# A minibinder against a bacterial DUF5678 domain-containing protein

The starting design is an 88-residue minibinder that lays its fourth strand alongside a strand of its target, a bacterial DUF5678 domain-containing protein.

Target sequence: MKSKQQVVSENFEAFEKQLPQLLQTHAGKYALLRDKKVVEFFDSVGDAVKYGRDNFPDGLYSVQLVTQEVEDLGYFSHAVP

Starting binder sequence: MSEEDFSLELIVSGGDKKAVVKLDKKTNLLFLMFENNDVGFAQPIKKKFKIKNEEEAKKVLLKGAKVLKKIMKELGEEVEVKIKIEEN

The two are predicted to dock like this:
């Protein structure tokens, strides 16, 4: 059985391949991924998690923000301690 | 003399909920994962960004904890941040 980390990692690889196109159509949205595929898009992380809890109770899904922001620490470009 | 070998996790907890911020050097990804295999996120770290030691890893983990705390709050889950860094 795959670990949660492995699931998230494999989904991220699939997400990364699609990111250029997703930035044109869904920038700023949250993408929910299951089985290495983008399943649905949401306006908030809360909506994405609700969908994942309702549809994938085994917890084998992940969420990624559709953004190009990559700095020294990536996703956290505006969260400086 | 060899490359520094470490695996660090940061536990963010509040109430009955726990989440993990984990840095994986093999994939160059920062994972933000909830305890019960609920939601998970991956955040890439630029390939040229070198995490050479425990102190740099802690800085990255703390930034991840801030994001996780915000996500937990948005999910209506109260979080009192308790930080525990565990070395593998």
């Amino acid at each position: 059985m795959k670990s949660k980390q492995q699931v998230v990692s494999e989904n991220f690889e699939a997400f990364e391949k699609q990111l250029p196109q997703l930035l044109q159509t869904h920038a700023g949205k949250y993408a929910l991924l299951r089985d290495k595929k983008v399943v649905e898009f949401f306006d908030s992380v809360g909506d994405a998690v609700k969908y994942g809890r309702d549809n994938f109770p085994d917890g084998l899904y992940s969420v990624q923000l559709v953004t190009q922001e990559v700095e020294d620490l990536g996703y956290f470009s505006h969260a400086v301690p | 003399m060899s490359e520094e070998d470490f695996s660090l996790e940061l536990i963010v907890s509040g109430g009955d909920k726990k989440a993990v911020v984990k840095l994986d050097k093999k994939t160059n990804l920062l994972f933000l994962m909830f305890e019960n295999n609920d939601v998970g996120f991956a955040q890439p770290i630029k390939k040229k960004f070198k995490i050479k030691n425990e102190e740099e890893a802690k800085k990255v983990l703390l930034k991840g904890a801030k994001v996780l705390k915000k996500i937990m709050k948005e999910l209506g889950e109260e979080v009192e941040v308790k930080i525990k860094i565990e070395e593998n």

Residues belong to the binder unless marked as the target's. G40 pairs the strands through a backbone hydrogen bond with target V63, and A42 uses its backbone to bond with target Q64. V39, F41 and the binder's helix cover a hydrophobic patch formed by target V45, V49, Y61 and V63. L29, A42 and P44 gather around target F12, while D38 and E77 form salt bridges with target R53.

All structures and outcomes here are computed, and none has been confirmed by experiment. Each variant is compared with the parent sequence, the best design up to that point.

## 1. L29->R

L29, on the third strand, rests against target F12. With this substitution, predicted binding suffers. The variant cannot be placed reliably on the target, so its contacts are unknown. A charged side chain is probably a poor replacement for leucine beside an aromatic ring.

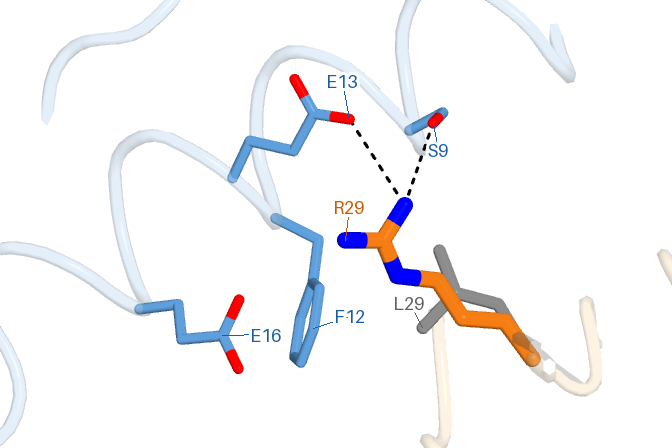
L29->R beside target S9, F12, E13 and E16, with the old side chain gray, the new one orange and target residues blue. In every panel, a dashed line is a polar contact in that particular model; the text goes by what most predictions agree on, which may be fewer bonds.

## 2. K46->P

K46 lies in the loop after the fourth strand and touches target E71. With proline in place, the binder is predicted to outbind the parent sequence, and the substitution is carried forward. P46 meets target L73 instead. The gain may come from this nonpolar contact or from proline stiffening the loop.

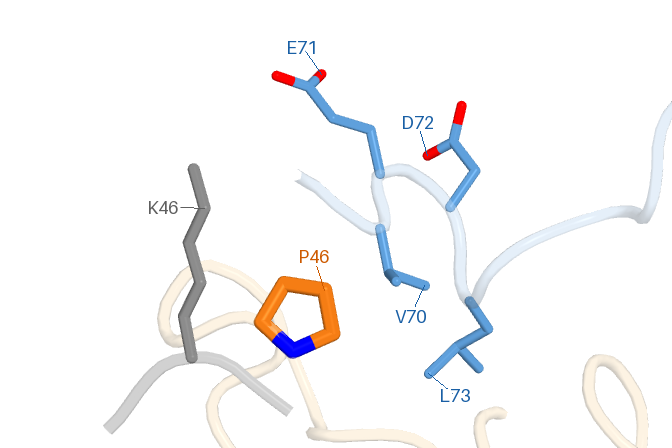
K46->P beside target V70, E71, D72 and L73.

## 3. N37->G

N37, in the loop before the fourth strand, leans on target D58. The N37->G variant shows greatly reduced binding in the prediction. G37 only grazes target K4, D58 and G59. Removing the side chain probably costs the fit against the target's loop, and may also loosen the binder's own.

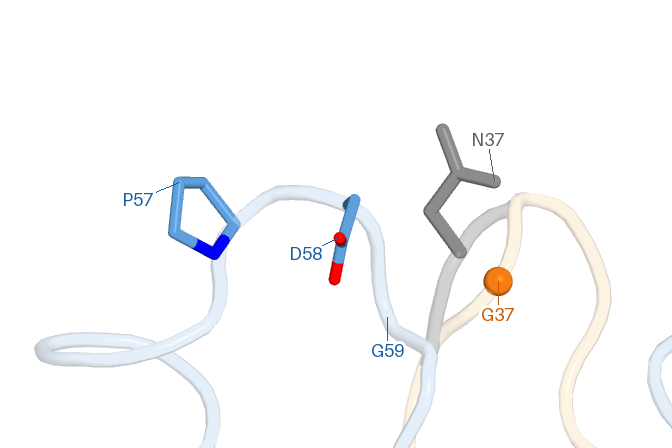
N37->G beside target P57, D58 and G59.

## 4. L29->R + N37->G + A42->L

L29 and the fourth-strand residue A42 both touch target F12, and N37 touches target D58. For this combination, modelled binding suffers.

R29 forms a salt bridge with target E13, and G37 makes only glancing contact. L42 spans target V8, S9 and F12 and keeps the backbone bond to target Q64. Nearby, F31 leaves target S9 and the hydrogen bonds of D38 rearrange. The contacts do not establish why the loss is milder than with N37->G alone.

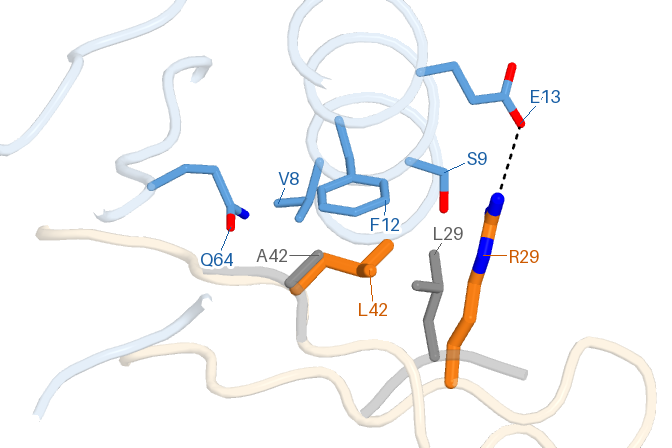
A42->L and L29->R among target V8, S9, F12, E13 and Q64.

## 5. F41->I

F41 projects from the fourth strand onto target V45 and V63. With isoleucine in place, the binder is expected to underperform the parent sequence. I41 reaches only target V63, and V67 loses touch with target Y75. The shorter side chain seems unable to bridge the target's strand and helix as the ring does.

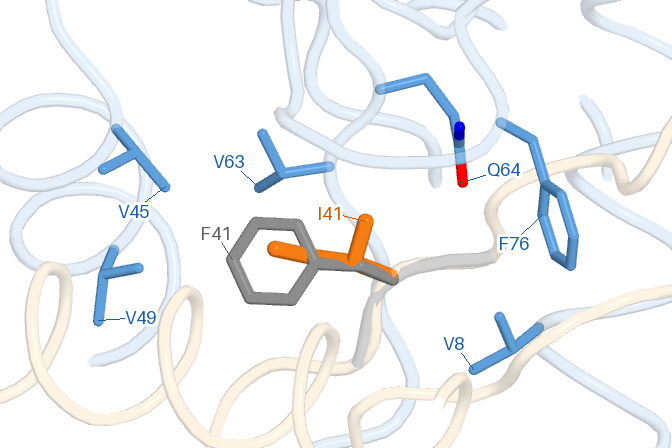
F41->I near target V45, V49, V63 and F76.

## 6. F49->L + K66->V + L75->V

The loop residue F49 touches target L73. In the helix, K66 has no lasting partner on the target, and L75 lies against target G46 and V49. The variant shows improved predicted binding and becomes the parent sequence.

L49 now meets target Y75, which V67 no longer touches. V75 retains target V49, and V66 stays out of the interface. The smaller hydrophobic residues may fit more easily, but no single substitution can be credited.

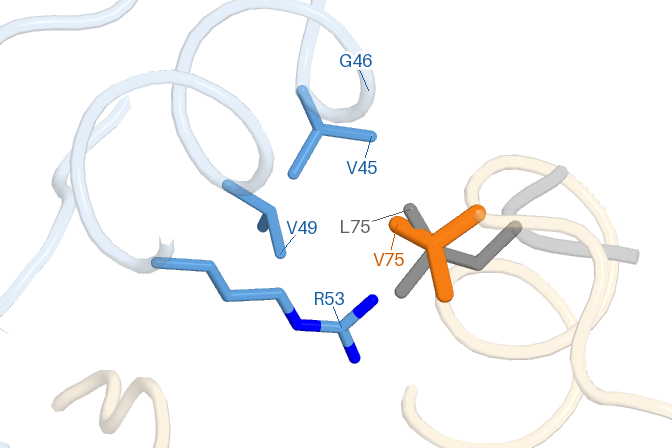
L75->V beside target V45, G46, V49 and R53.

## 7. N37->G

In the new parent sequence, N37 still rests on target D58. On substitution with glycine, computed binding suffers heavily. G37 merely brushes target K4, D58 and G59. I71 gains a contact with target V45, which apparently cannot offset the loss at the loop.

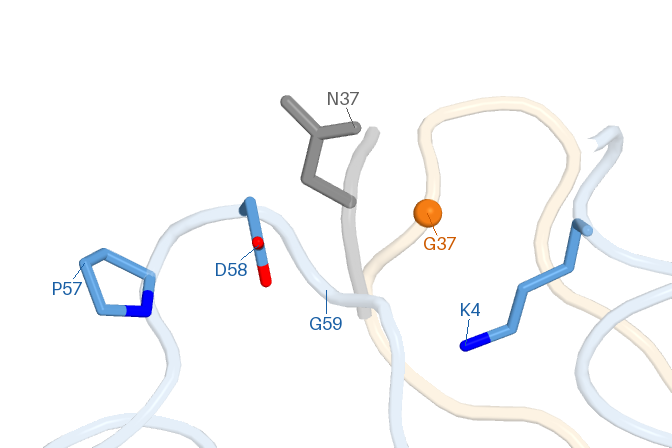
N37->G near target K4, P57, D58 and G59.

## 8. E9->Q

E9, on the first strand, makes no consistent contact with the target. With glutamine in place, the binder is predicted to outbind the parent sequence, and Q9 is kept. It too stays clear of the target, and K22 loses its packing against target Q5. The substitution removes a negative charge with little change in shape, but the contacts do not explain the gain.

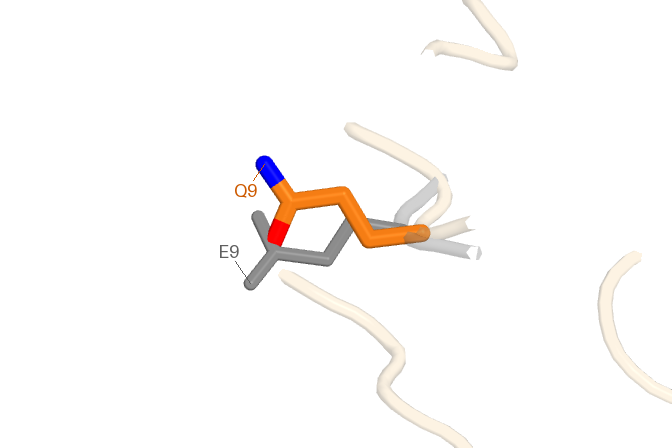
E9->Q, with no target residue near enough to be drawn.

## 9. F41->I

F41 continues to span target V45 and V63. The F41->I variant shows reduced binding in the model. Once more isoleucine keeps target V63 and gives up target V45. As no contact is lost elsewhere this time, the shorter reach is the likely cause.

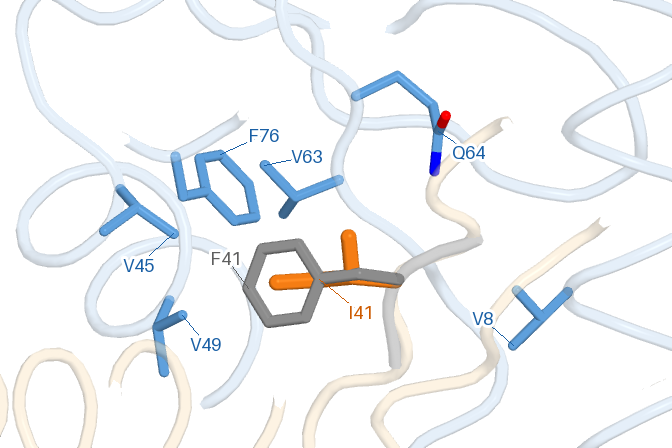
F41->I among target V8, V45, V49 and V63.

## 10. F31->Y + D38->L + A42->L

F31, on the third strand, lies along target Q5, V8 and S9. The loop residue D38 pairs with target R53 and hydrogen-bonds to target K4 and Y61, while A42 engages target F12 and Q64. With these substitutions together, predicted binding suffers severely.

No dependable arrangement of the complex emerges. Leucine cannot supply the charge or side-chain hydrogen bonding of D38, and the other substitutions add bulk against a target helix, but their shares in the loss cannot be separated.

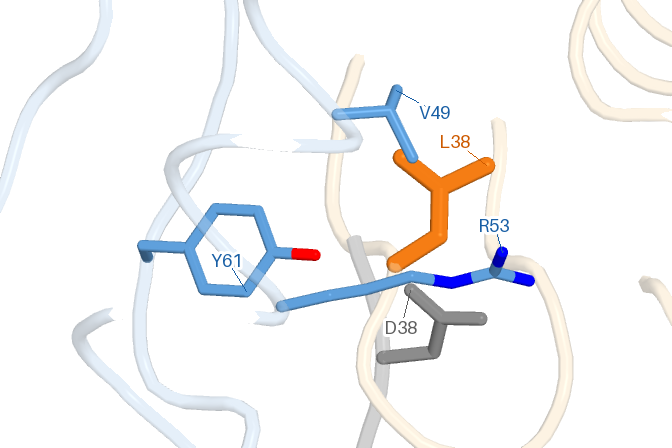
D38->L beside target V49, R53 and Y61.

## 11. A42->L

A42 sits against target F12, its backbone bonded to target Q64. With leucine in place, the binder is expected to fall far below the parent sequence. The prediction leaves the docking geometry uncertain. A larger side chain may crowd the strand pairing: leucine does find room in variant 4, but there neighbouring contacts shift and predicted binding also drops.

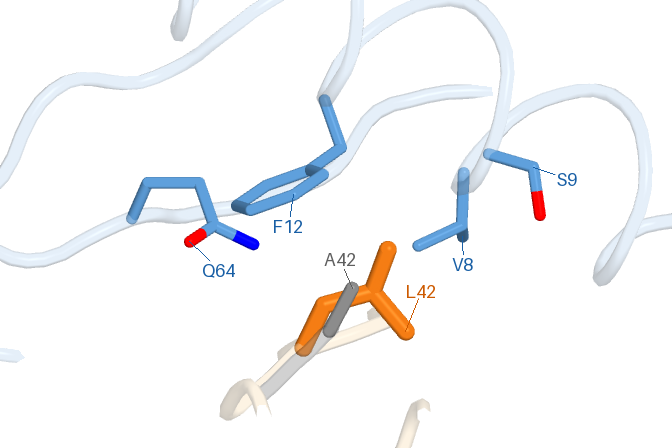
A42->L beside target V8, S9, F12 and Q64.

## 12. N37->S

N37 sets its side chain near a target loop, touching target D58. The N37->S variant shows sharply reduced predicted binding. S37 instead touches target K4 and forms a backbone hydrogen bond with it. A small polar residue is apparently not enough, which suggests that the length or amide group of asparagine matters.

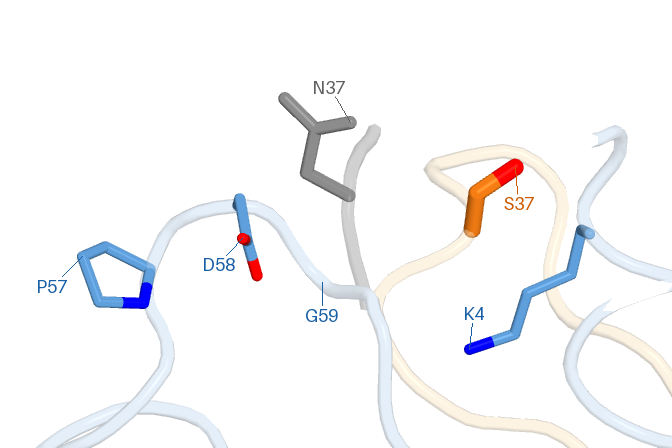
N37->S near target K4, P57, D58 and G59.

## 13. V39->M + K48->H + G64->L

V39, just before the fourth strand, nestles among target V49, Y61 and V63. The loop residue K48 forms a salt bridge with target E71, and G64 in the helix has no regular contact. For this set, modelled binding suffers greatly.

M39 keeps the same partners. H48 trades the salt bridge for a hydrogen bond to the backbone of target E71 and touches target D72, while L64 reaches target L73 and F76. However, N37, D38 and F41 lose their links to target D58, Y61 and V45, respectively. The added bulk may unseat the centre of the interface, though no one substitution is isolated.

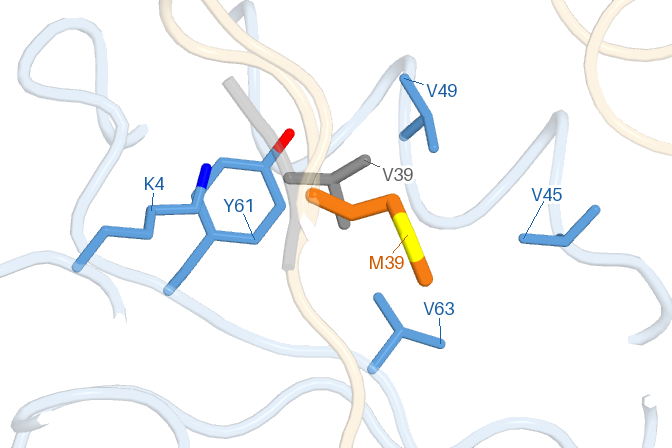
V39->M among target V45, V49, Y61 and V63.

## 14. N37->P + L49->F + K70->E

N37 touches target D58, L49 now has no persistent contact, and K70 in the helix skims target P81. With these substitutions in place, the binder is predicted to underperform the parent sequence by a wide margin.

F49 returns to target L73, and E70 finds no partner. P37 lies against target R53, while D38 abandons target R53 and its hydrogen bond to target Y61 for a salt bridge with target K4. A reshaped loop is a plausible cause, although the other substitutions may contribute.

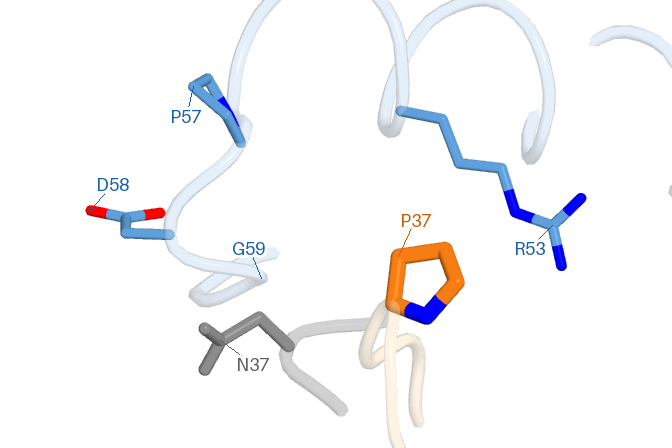
N37->P beside target R53, P57, D58 and G59.

## 15. N37->G

N37 remains against target D58 in the parent sequence carrying Q9. The glycine variant shows much reduced binding in the computation. G37 makes a backbone hydrogen bond to target K4, but D38 loses its bond to target Y61. As with serine, the new backbone bond seems a poor exchange for the fit of asparagine.

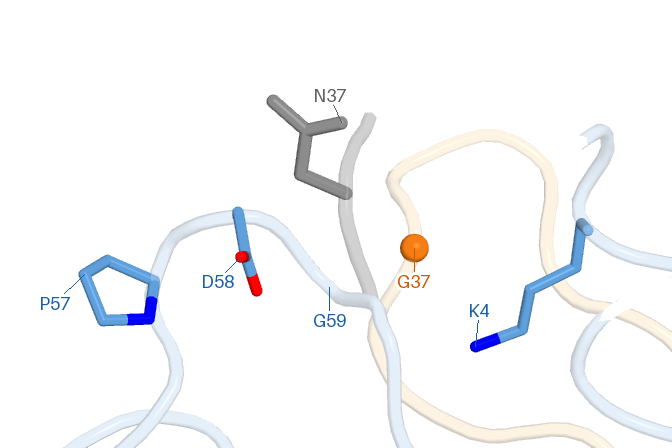
N37->G alongside target K4, P57, D58 and G59.

## 16. P44->L

P44, on the fourth strand, fits among target F12, E69 and H78. On changing it to leucine, predicted binding suffers badly. L44 keeps target F12 and gains target V70 but leaves the others, and D38 loses its hydrogen bond to target Y61. The compact, rigid ring probably suits this junction of target helix and loop better than a longer, mobile side chain.

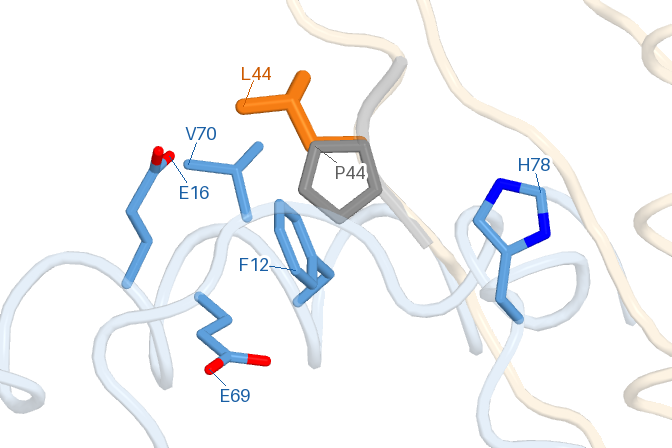
P44->L among target F12, E69, V70 and H78.

## 17. V39->Y + V67->M + E77->Q

V39 contacts target V49, Y61 and V63, V67 in the helix touches target V80, and the loop residue E77 pairs with target R53. The variant shows far weaker predicted binding.

Y39 loses target V63, M67 has no stable contact, and neutral Q77 only grazes target R53. N37 also parts from target D58. Crowding at position 39 and the missing salt bridge are both plausible causes, and this variant cannot distinguish them.

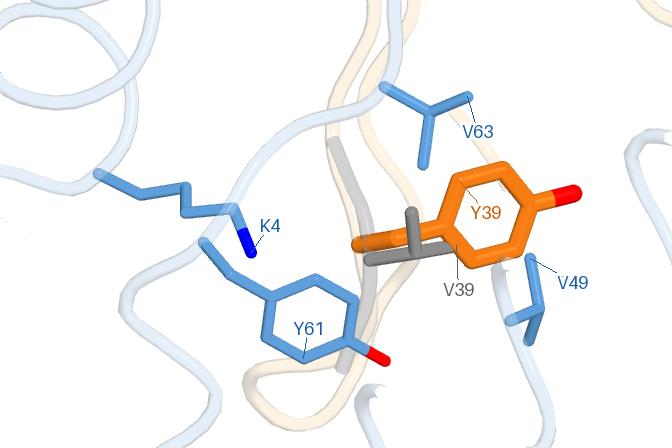
V39->Y beside target K4, V49, Y61 and V63.

## What the target wants from a binder

The best design is variant 8, which differs from the start by E9->Q + K46->P + F49->L + K66->V + L75->V. It is predicted to bind far better than the starting design, and its interface is modelled with confidence.

Final binder sequence: MSEEDFSLQLIVSGGDKKAVVKLDKKTNLLFLMFENNDVGFAQPIPKKLKIKNEEEAKKVLLKGAVVLKKIMKEVGEEVEVKIKIEEN

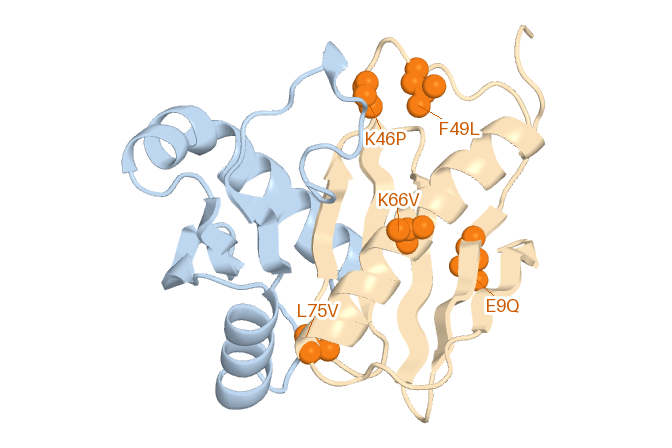
The whole final complex, with the target pale blue, the binder pale orange and the side chains that differ from the start as orange spheres.

The predictions favor preserving the segment from N37 to P44, in which the backbones of G40 and A42 bond to target V63 and Q64. They favor asparagine at 37 against target D58, an aromatic ring at 41 spanning target V45 and V63, and compact alanine and proline at 42 and 44, which join a nonpolar L29 around target F12. Acidic residues at 38 and 77 facing target R53, and a modest hydrophobic residue at 39, also appear preferred, though the evidence comes only from combined substitutions.

The predicted gains lie outside that central segment: proline at 46, glutamine at 9, and L49, V66 and V75 as a group. The predictions disfavor glycine or serine at 37, a shorter side chain at 41, added bulk at 42 or 44, and arginine at 29. In these models, new contacts at the rim do not repay the loss of those at the centre.